User: The target is the antitoxin HipB from Gammaproteobacteria.

Target sequence: MQITSAKMLANAVRDQRKAQKITQSDTAKLVGIKQTTVSAFENMPEGTKVDTLFKLLAALDLELHVQPRNSNTETQNSNQKWNEEW

Starting nanobody, numbered sequentially: QVQLVESGGGVVQAGGSLRLSCAASGSTDPIVEMAWYRQAPGNVRRLVAAINAVNGIINYEDSVRGRFTISRDNAENTVSLQMNSLKPEDTAIYYCNVRVLNQELLRHVDSWGQGTQVTVSS

Modelled complex:
Amino acid sequence: MQITSAKMLANAVRDQRKAQKITQSDTAKLVGIKQTTVSAFENMPEGTKVDTLFKLLAALDLELHVQPRNSNTETQNSNQKWNEEW
Amino acid sequence: QVQLVESGGGVVQAGGSLRLSCAASGSTDPIVEMAWYRQAPGNVRRLVAAINAVNGIINYEDSVRGRFTISRDNAENTVSLQMNSLKPEDTAIYYCNVRVLNQELLRHVDSWGQGTQVTVSS
């Protein structure tokens, strides 16, 4: 899934939590944070500390991958497509 | 480090029963899942039954559904597998698996028992 905003990330994390059938409270207990912190991330992620984000990812067995957006060829960018990989 | 002590394996005739037990100790990390796997000769290790420790959902391999029952004693961090109506096809080494959320690494980490032999004779 391509995620480009805090709100998209929050939605993806919430959807994964629901797919695993665990509550915000269950998620919070796993990583020693308050349920209200989980709720705040899911509803207003822009204010969430990065450390809290990684705890939430760990609780749901998720990991982040950082990738360039659509690598373009010289032609398109002029489109710099050769840079699809590091 | 989670330490696992398995017991209950052995030899039994087809149609018989065995109860496997596994006690987990030695870690303060939260348990996420407790499971039993088995490995028959010439095959890969496969899931038999698992309990999600967070939501309580239980899953069984199709071939054991209705014959095997996984259960957990939360007070002692013990997972058991009651195996009824055993068949020769159930012959395998059975492994206890406990998955924790390692709080230092922020990832799930598996621990495995030494394995216990179950042999079902015709």

Model: All structures and effects on binding described here are computed, not measured.

User: With the starting nanobody as the template, what do P30L, V32S and L101A do?

Model: The modelled interaction gets much weaker, and the design has no reliable placement on HipB. In the template, Pro30 and, marginally, Val32 of CDR1 touch the target's Leu30, while Leu101 of CDR3 rests on its Ala58. Serine and alanine probably offer too little nonpolar surface, but the three effects cannot be separated.

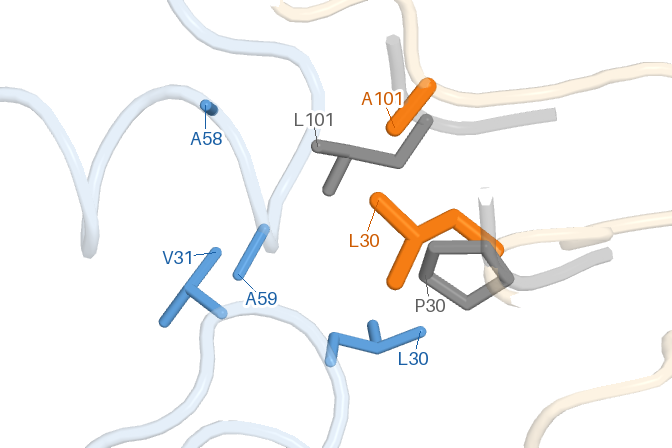
L101A and P30L overlaid on the template's pose near target Leu30, Val31, Ala58 and Ala59, with old side chains gray, new ones orange and the target blue. Dashes in these pictures mark polar contacts in a single prediction; the discussion ignores those that don't recur across predictions.

User: What about P30F, L101E and Q103G?

Model: They are predicted to be very harmful, again leaving the pose uncertain. Glu101 would bring a charge to the target's Ala58, Phe30 adds bulk by its Leu30, and Gly103 gives up a side chain that grazes that leucine. Any could contribute.

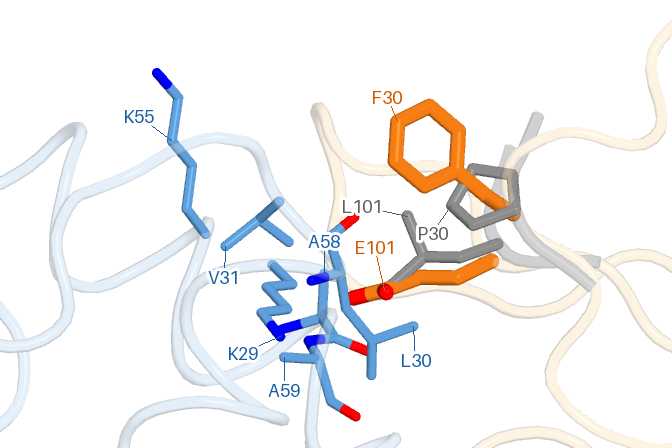
L101E and P30F overlaid on the template's pose near target Leu30, Val31, Ala58 and Ala59.

User: And V54A, L101G and L106M?

Model: The modelled interaction weakens sharply, with no dependable pose. In the template, Val54 of CDR2 sits against the target's Ile22, Asp26 and Leu30, and Leu106 of CDR3 against its Phe54 and Ala58. Trimming positions 54 and 101 plausibly removes packing from both loops.

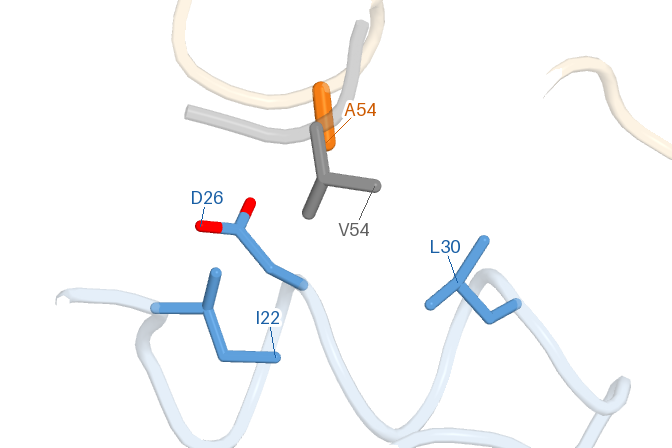
V54A overlaid on the template's pose beside target Ile22, Asp26 and Leu30.

User: What happens with I57K alone?

Model: It is predicted to be harmful. Ile57 of CDR2 lies against the target's Lys21, so lysine would bring two positive charges together. Repulsion is only an inference, since the new pose is unreliable.

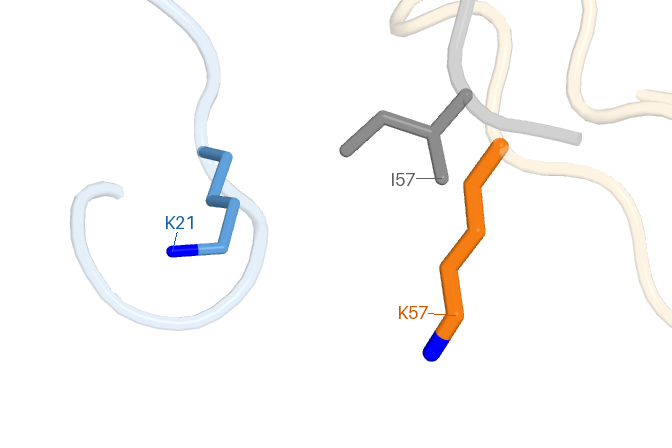
I57K beside target Lys21.

User: How do V54A, N55L and L101F fare?

Model: The modelled interaction is far weaker, and the nanobody finds no convincing position. The template's Asn55, in CDR2, touches the target's Ile22 and hydrogen-bonds to the backbone of Gln20 and Lys21, which a leucine side chain cannot do. Ala54 may also be too small, or Phe101 too bulky.

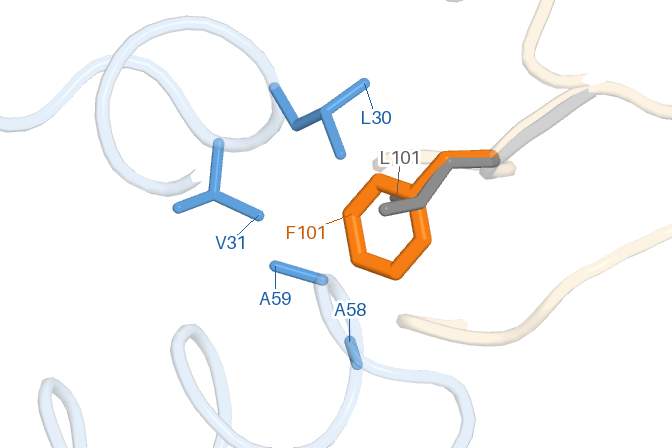
L101F overlaid on the template's pose near target Leu30, Val31, Ala58 and Ala59.

User: And N55E by itself?

Model: This substitution is predicted to be very harmful and leaves no trustworthy pose. Glutamate is longer than asparagine and cannot normally donate a hydrogen bond, so it probably loses the link to the target's backbone. Its charge may also clash with the target's nearby Asp26.

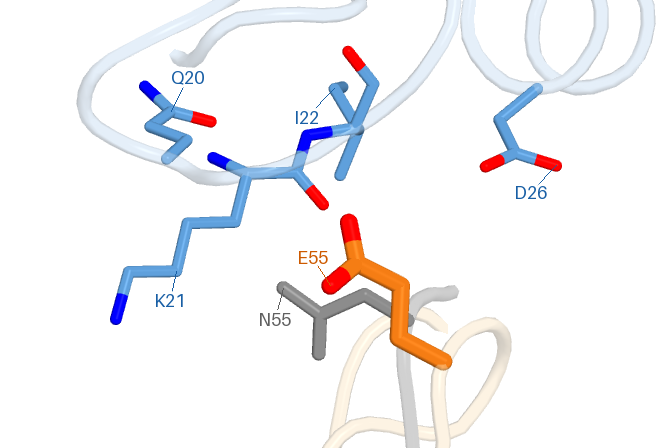
N55E overlaid on the template's pose near target Gln20, Lys21, Ile22 and Asp26.

User: What does H108Y do?

Model: The modelled interaction gets stronger. His108 of CDR3 contacts only the target's Asp61. Tyrosine keeps that contact, leans on Ala59 and hydrogen-bonds to its backbone, probably thanks to the longer reach of its ring and hydroxyl. This design becomes the template.

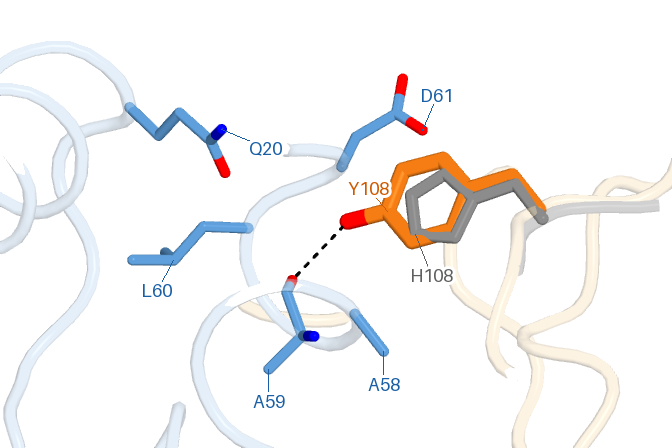
H108Y near target Ala58, Ala59, Leu60 and Asp61.

User: What about L101I?

Model: It is predicted to be harmless, with no clear gain. Leu101 now touches the target's Leu30 and Ala58, and isoleucine keeps both and adds Ala59. The binder's Gln103 also gains a hydrogen bond to the backbone of target Leu30. Either aliphatic shape seems to fit, and the template stays.

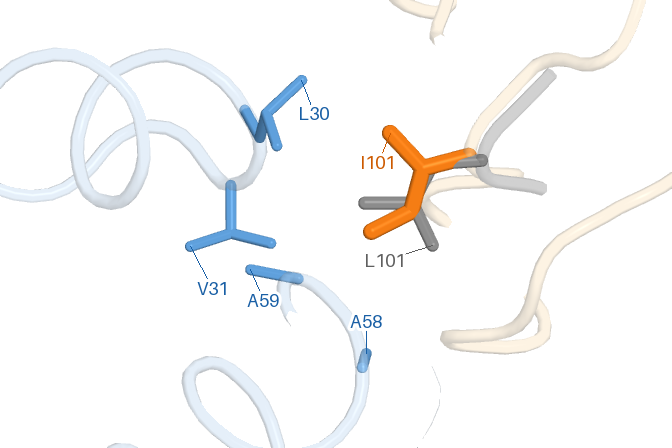
L101I among target Leu30, Val31, Ala58 and Ala59.

User: And D29N?

Model: The modelled interaction is essentially unchanged, so the template keeps Asp29. Neither side chain at this CDR1 position holds a steady contact. The binder's Leu101 trades the target's Leu30 for Val31 and Ala59, and the Gln103 hydrogen bond appears here too, so it does not require Ile101.

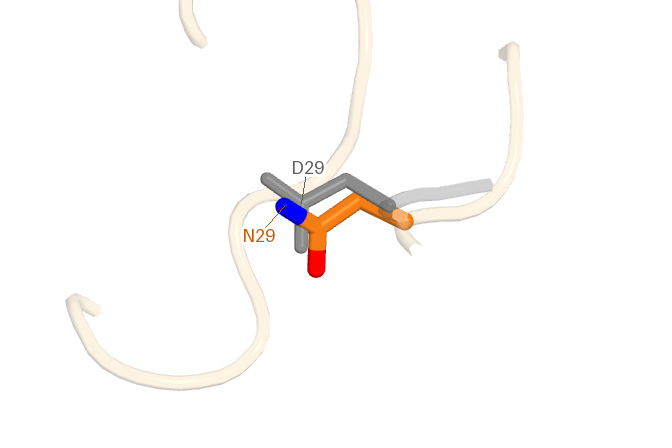
D29N, with no target residue close enough to draw.

User: What comes of V32W, L101I and D110S?

Model: Together they are predicted to be helpful, and this design becomes the template. Where Val32 only brushes the target's Leu30, tryptophan spreads across Gln20, Ile22 and Leu30. Ile101 keeps leucine's contacts, and position 110 has no steady partner before or after. The binder's Arg99 gains a salt bridge to target Asp61, and Gln103 bonds to the Leu30 backbone.

In exchange, the binder's Val54 loses Leu30, and Asn55 retains only its bond to Gln20. The broad indole ring is a plausible source of the gain, since L101I alone is neutral, but it is not separated from D110S.

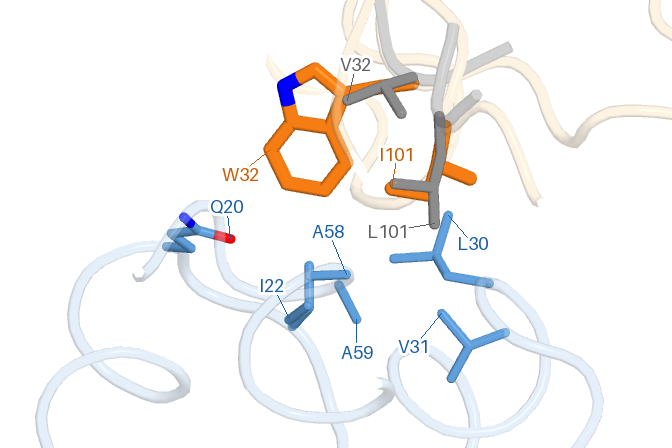
L101I and V32W near target Gln20, Ile22, Leu30, Val31, Ala58 and Ala59.

User: How about D29N, E33T and E104T?

Model: Removing these negative charges is predicted to be harmless but no real help. None of these positions steadily touches HipB in either form, which likely explains it. The binder's Gln103 picks up the target's Val31, and the template stays.

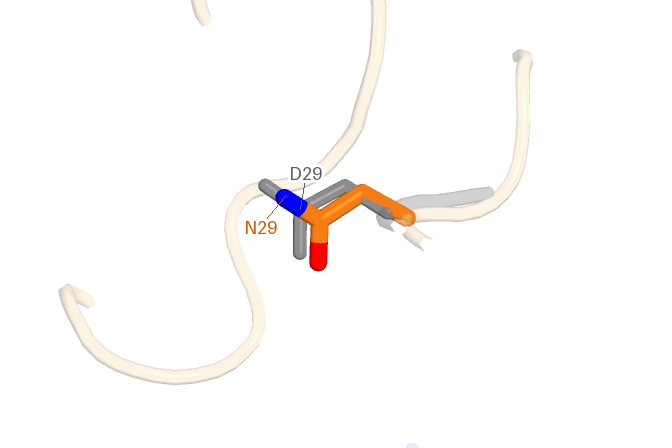
D29N, with no target residue within drawing range.

User: And I57Y, I101R and L106I?

Model: The modelled interaction gets much weaker, with no credible pose. Arg101 would put a charge where isoleucine meets the target's nonpolar Leu30 and Ala58. Tyr57 by target Lys21, or the earlier branching of Ile106 by Phe54 and Ala58, could also interfere.

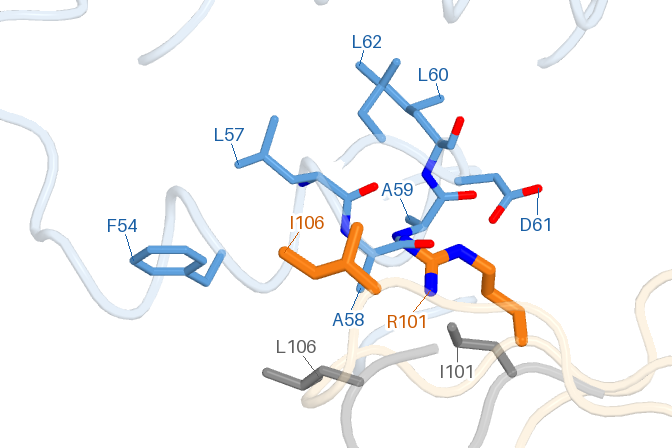
I101R and L106I overlaid on the template's pose near target Phe54, Ala58, Ala59 and Asp61.

User: What do V54K, N55W and Q103M do?

Model: The combination is predicted to be very harmful, and its placement is unresolved. Lysine replaces a compact contact with the target's Ile22 and Asp26, while the other two substitutions remove the amides bonded to the Gln20 and Leu30 backbone. Crowding and lost hydrogen bonds may both matter.

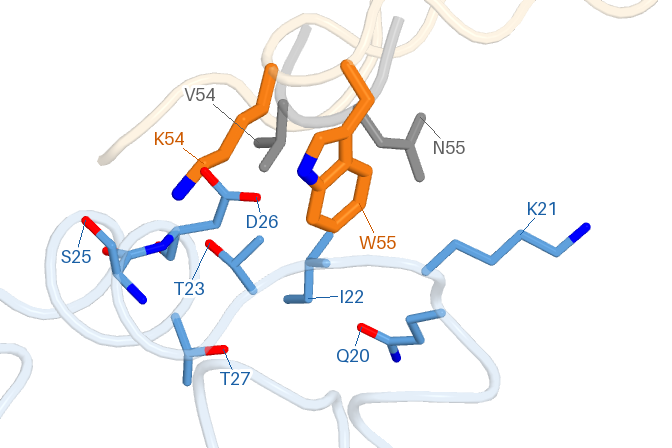
N55W and V54K overlaid on the template's pose near target Gln20, Lys21, Ile22 and Asp26.

User: What about W32V, Q103N and Y108H?

Model: The modelled interaction weakens greatly. Val32 reaches only the target's Leu30, and the shorter Asn103 loses glutamine's hydrogen bond. His108 still touches target Asp61 but leaves Ala59, bonding to the Ala58 backbone instead. The Arg99 salt bridge disappears too. The binder's Val54 and Asn55 regain some earlier contacts, apparently too little to compensate.

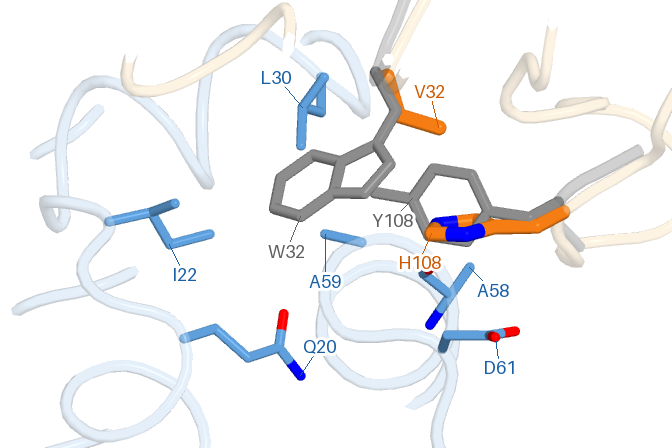
Y108H and W32V near target Gln20, Ile22, Leu30, Ala58, Ala59 and Asp61.

User: And V54N alone?

Model: It is predicted to be very harmful. Valine fits against the target's Ile22 and Asp26, whereas asparagine only skims those residues and Leu30. A polar amide seems a poor replacement for valine's methyl groups here.

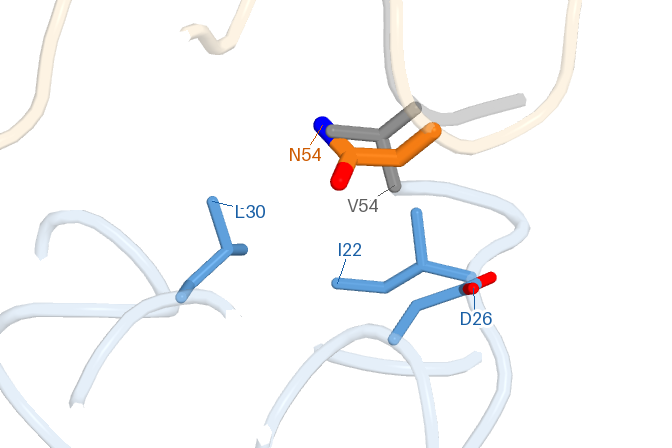
V54N beside target Ile22, Asp26 and Leu30.

User: How do W32I, E33T and Y108R fare?

Model: The modelled interaction becomes far weaker. Ile32 keeps the target's Leu30 but loses Gln20 and Ile22, and Thr33 makes no steady contact. Arg108 preserves the Ala59 backbone bond and the Asp61 contact, but not tyrosine's packing against Ala59. The binder's Val54 regains Leu30, while Arg99 loses its salt bridge. This suggests the aromatic surfaces matter, though their shares are unknown.

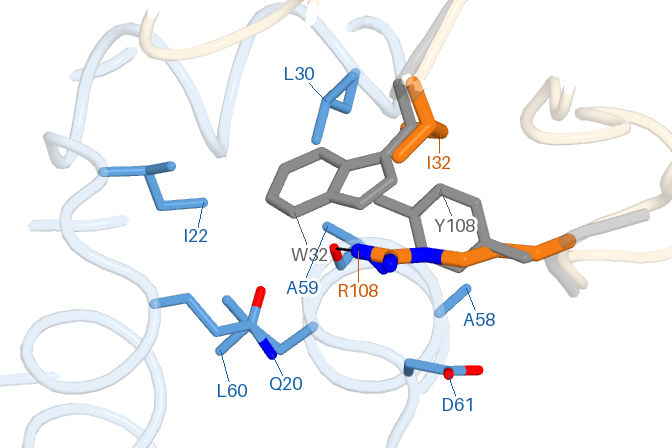
Y108R and W32I near target Gln20, Ile22, Leu30, Ala59 and Asp61.

User: What does V54T do?

Model: The modelled interaction gets weaker, though less than with asparagine. Threonine touches the same target residues as valine, Ile22 and Asp26, so contacts alone don't explain the loss. It keeps valine's shape but swaps a methyl for a hydroxyl, suggesting that nonpolar character counts too.

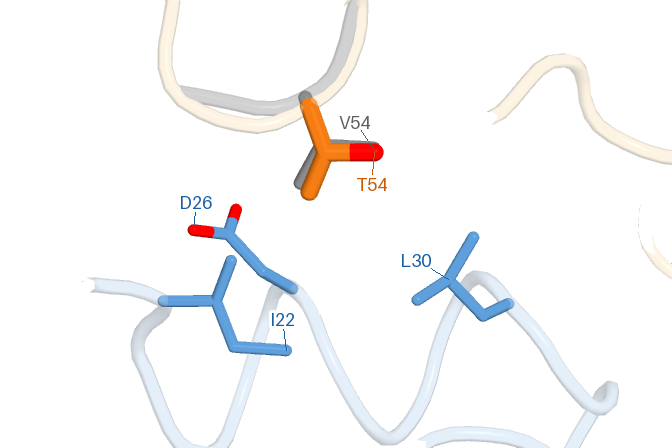
V54T beside target Ile22, Asp26 and Leu30.

User: Which design is best overall, and what does HipB want from a binder?

Model: The best carries V32W, L101I, H108Y and D110S. Its predicted interaction is much stronger than the starting nanobody's, with moderate confidence in the interface.

Its sequence: QVQLVESGGGVVQAGGSLRLSCAASGSTDPIWEMAWYRQAPGNVRRLVAAINAVNGIINYEDSVRGRFTISRDNAENTVSLQMNSLKPEDTAIYYCNVRVINQELLRYVSSWGQGTQVTVSS

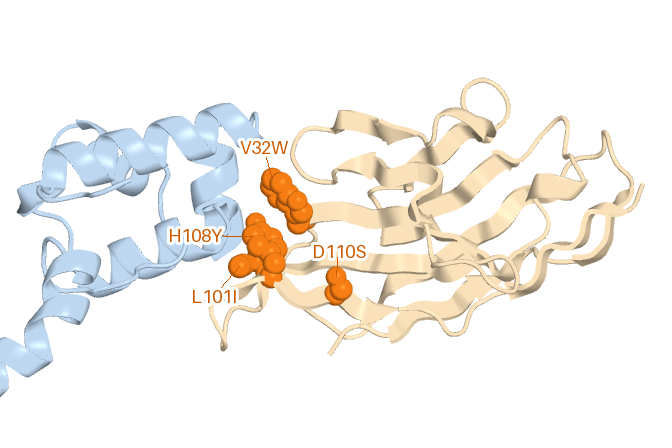
The final complex, with HipB pale blue, the nanobody pale orange and side chains that differ from the start as orange spheres.

The predictions favor nonpolar cover for the target's Ile22, Leu30 and Ala58, supported by hydrogen bonds to its backbone. Single substitutions give the firmest guidance for the binder: valine at 54, asparagine at 55 toward Gln20, isoleucine at 57 against Lys21, leucine or isoleucine at 101, and tyrosine at 108 over Ala59 and Asp61.

Combined substitutions suggest, less firmly, a broad aromatic at 32 and keeping Pro30 by target Leu30, Gln103 bonded to that residue's backbone, and Leu106 against Phe54 and Ala58. The binder's Arg99 supplies a charge partner for Asp61, while positions 29, 33 and 104 appear tolerant.

The predictions disfavor polar residues at 54, glutamate at 55 and lysine at 57. Tiny, charged or aromatic residues at 101 and smaller ones in place of Trp32 also look worth avoiding, though these appear only alongside other substitutions.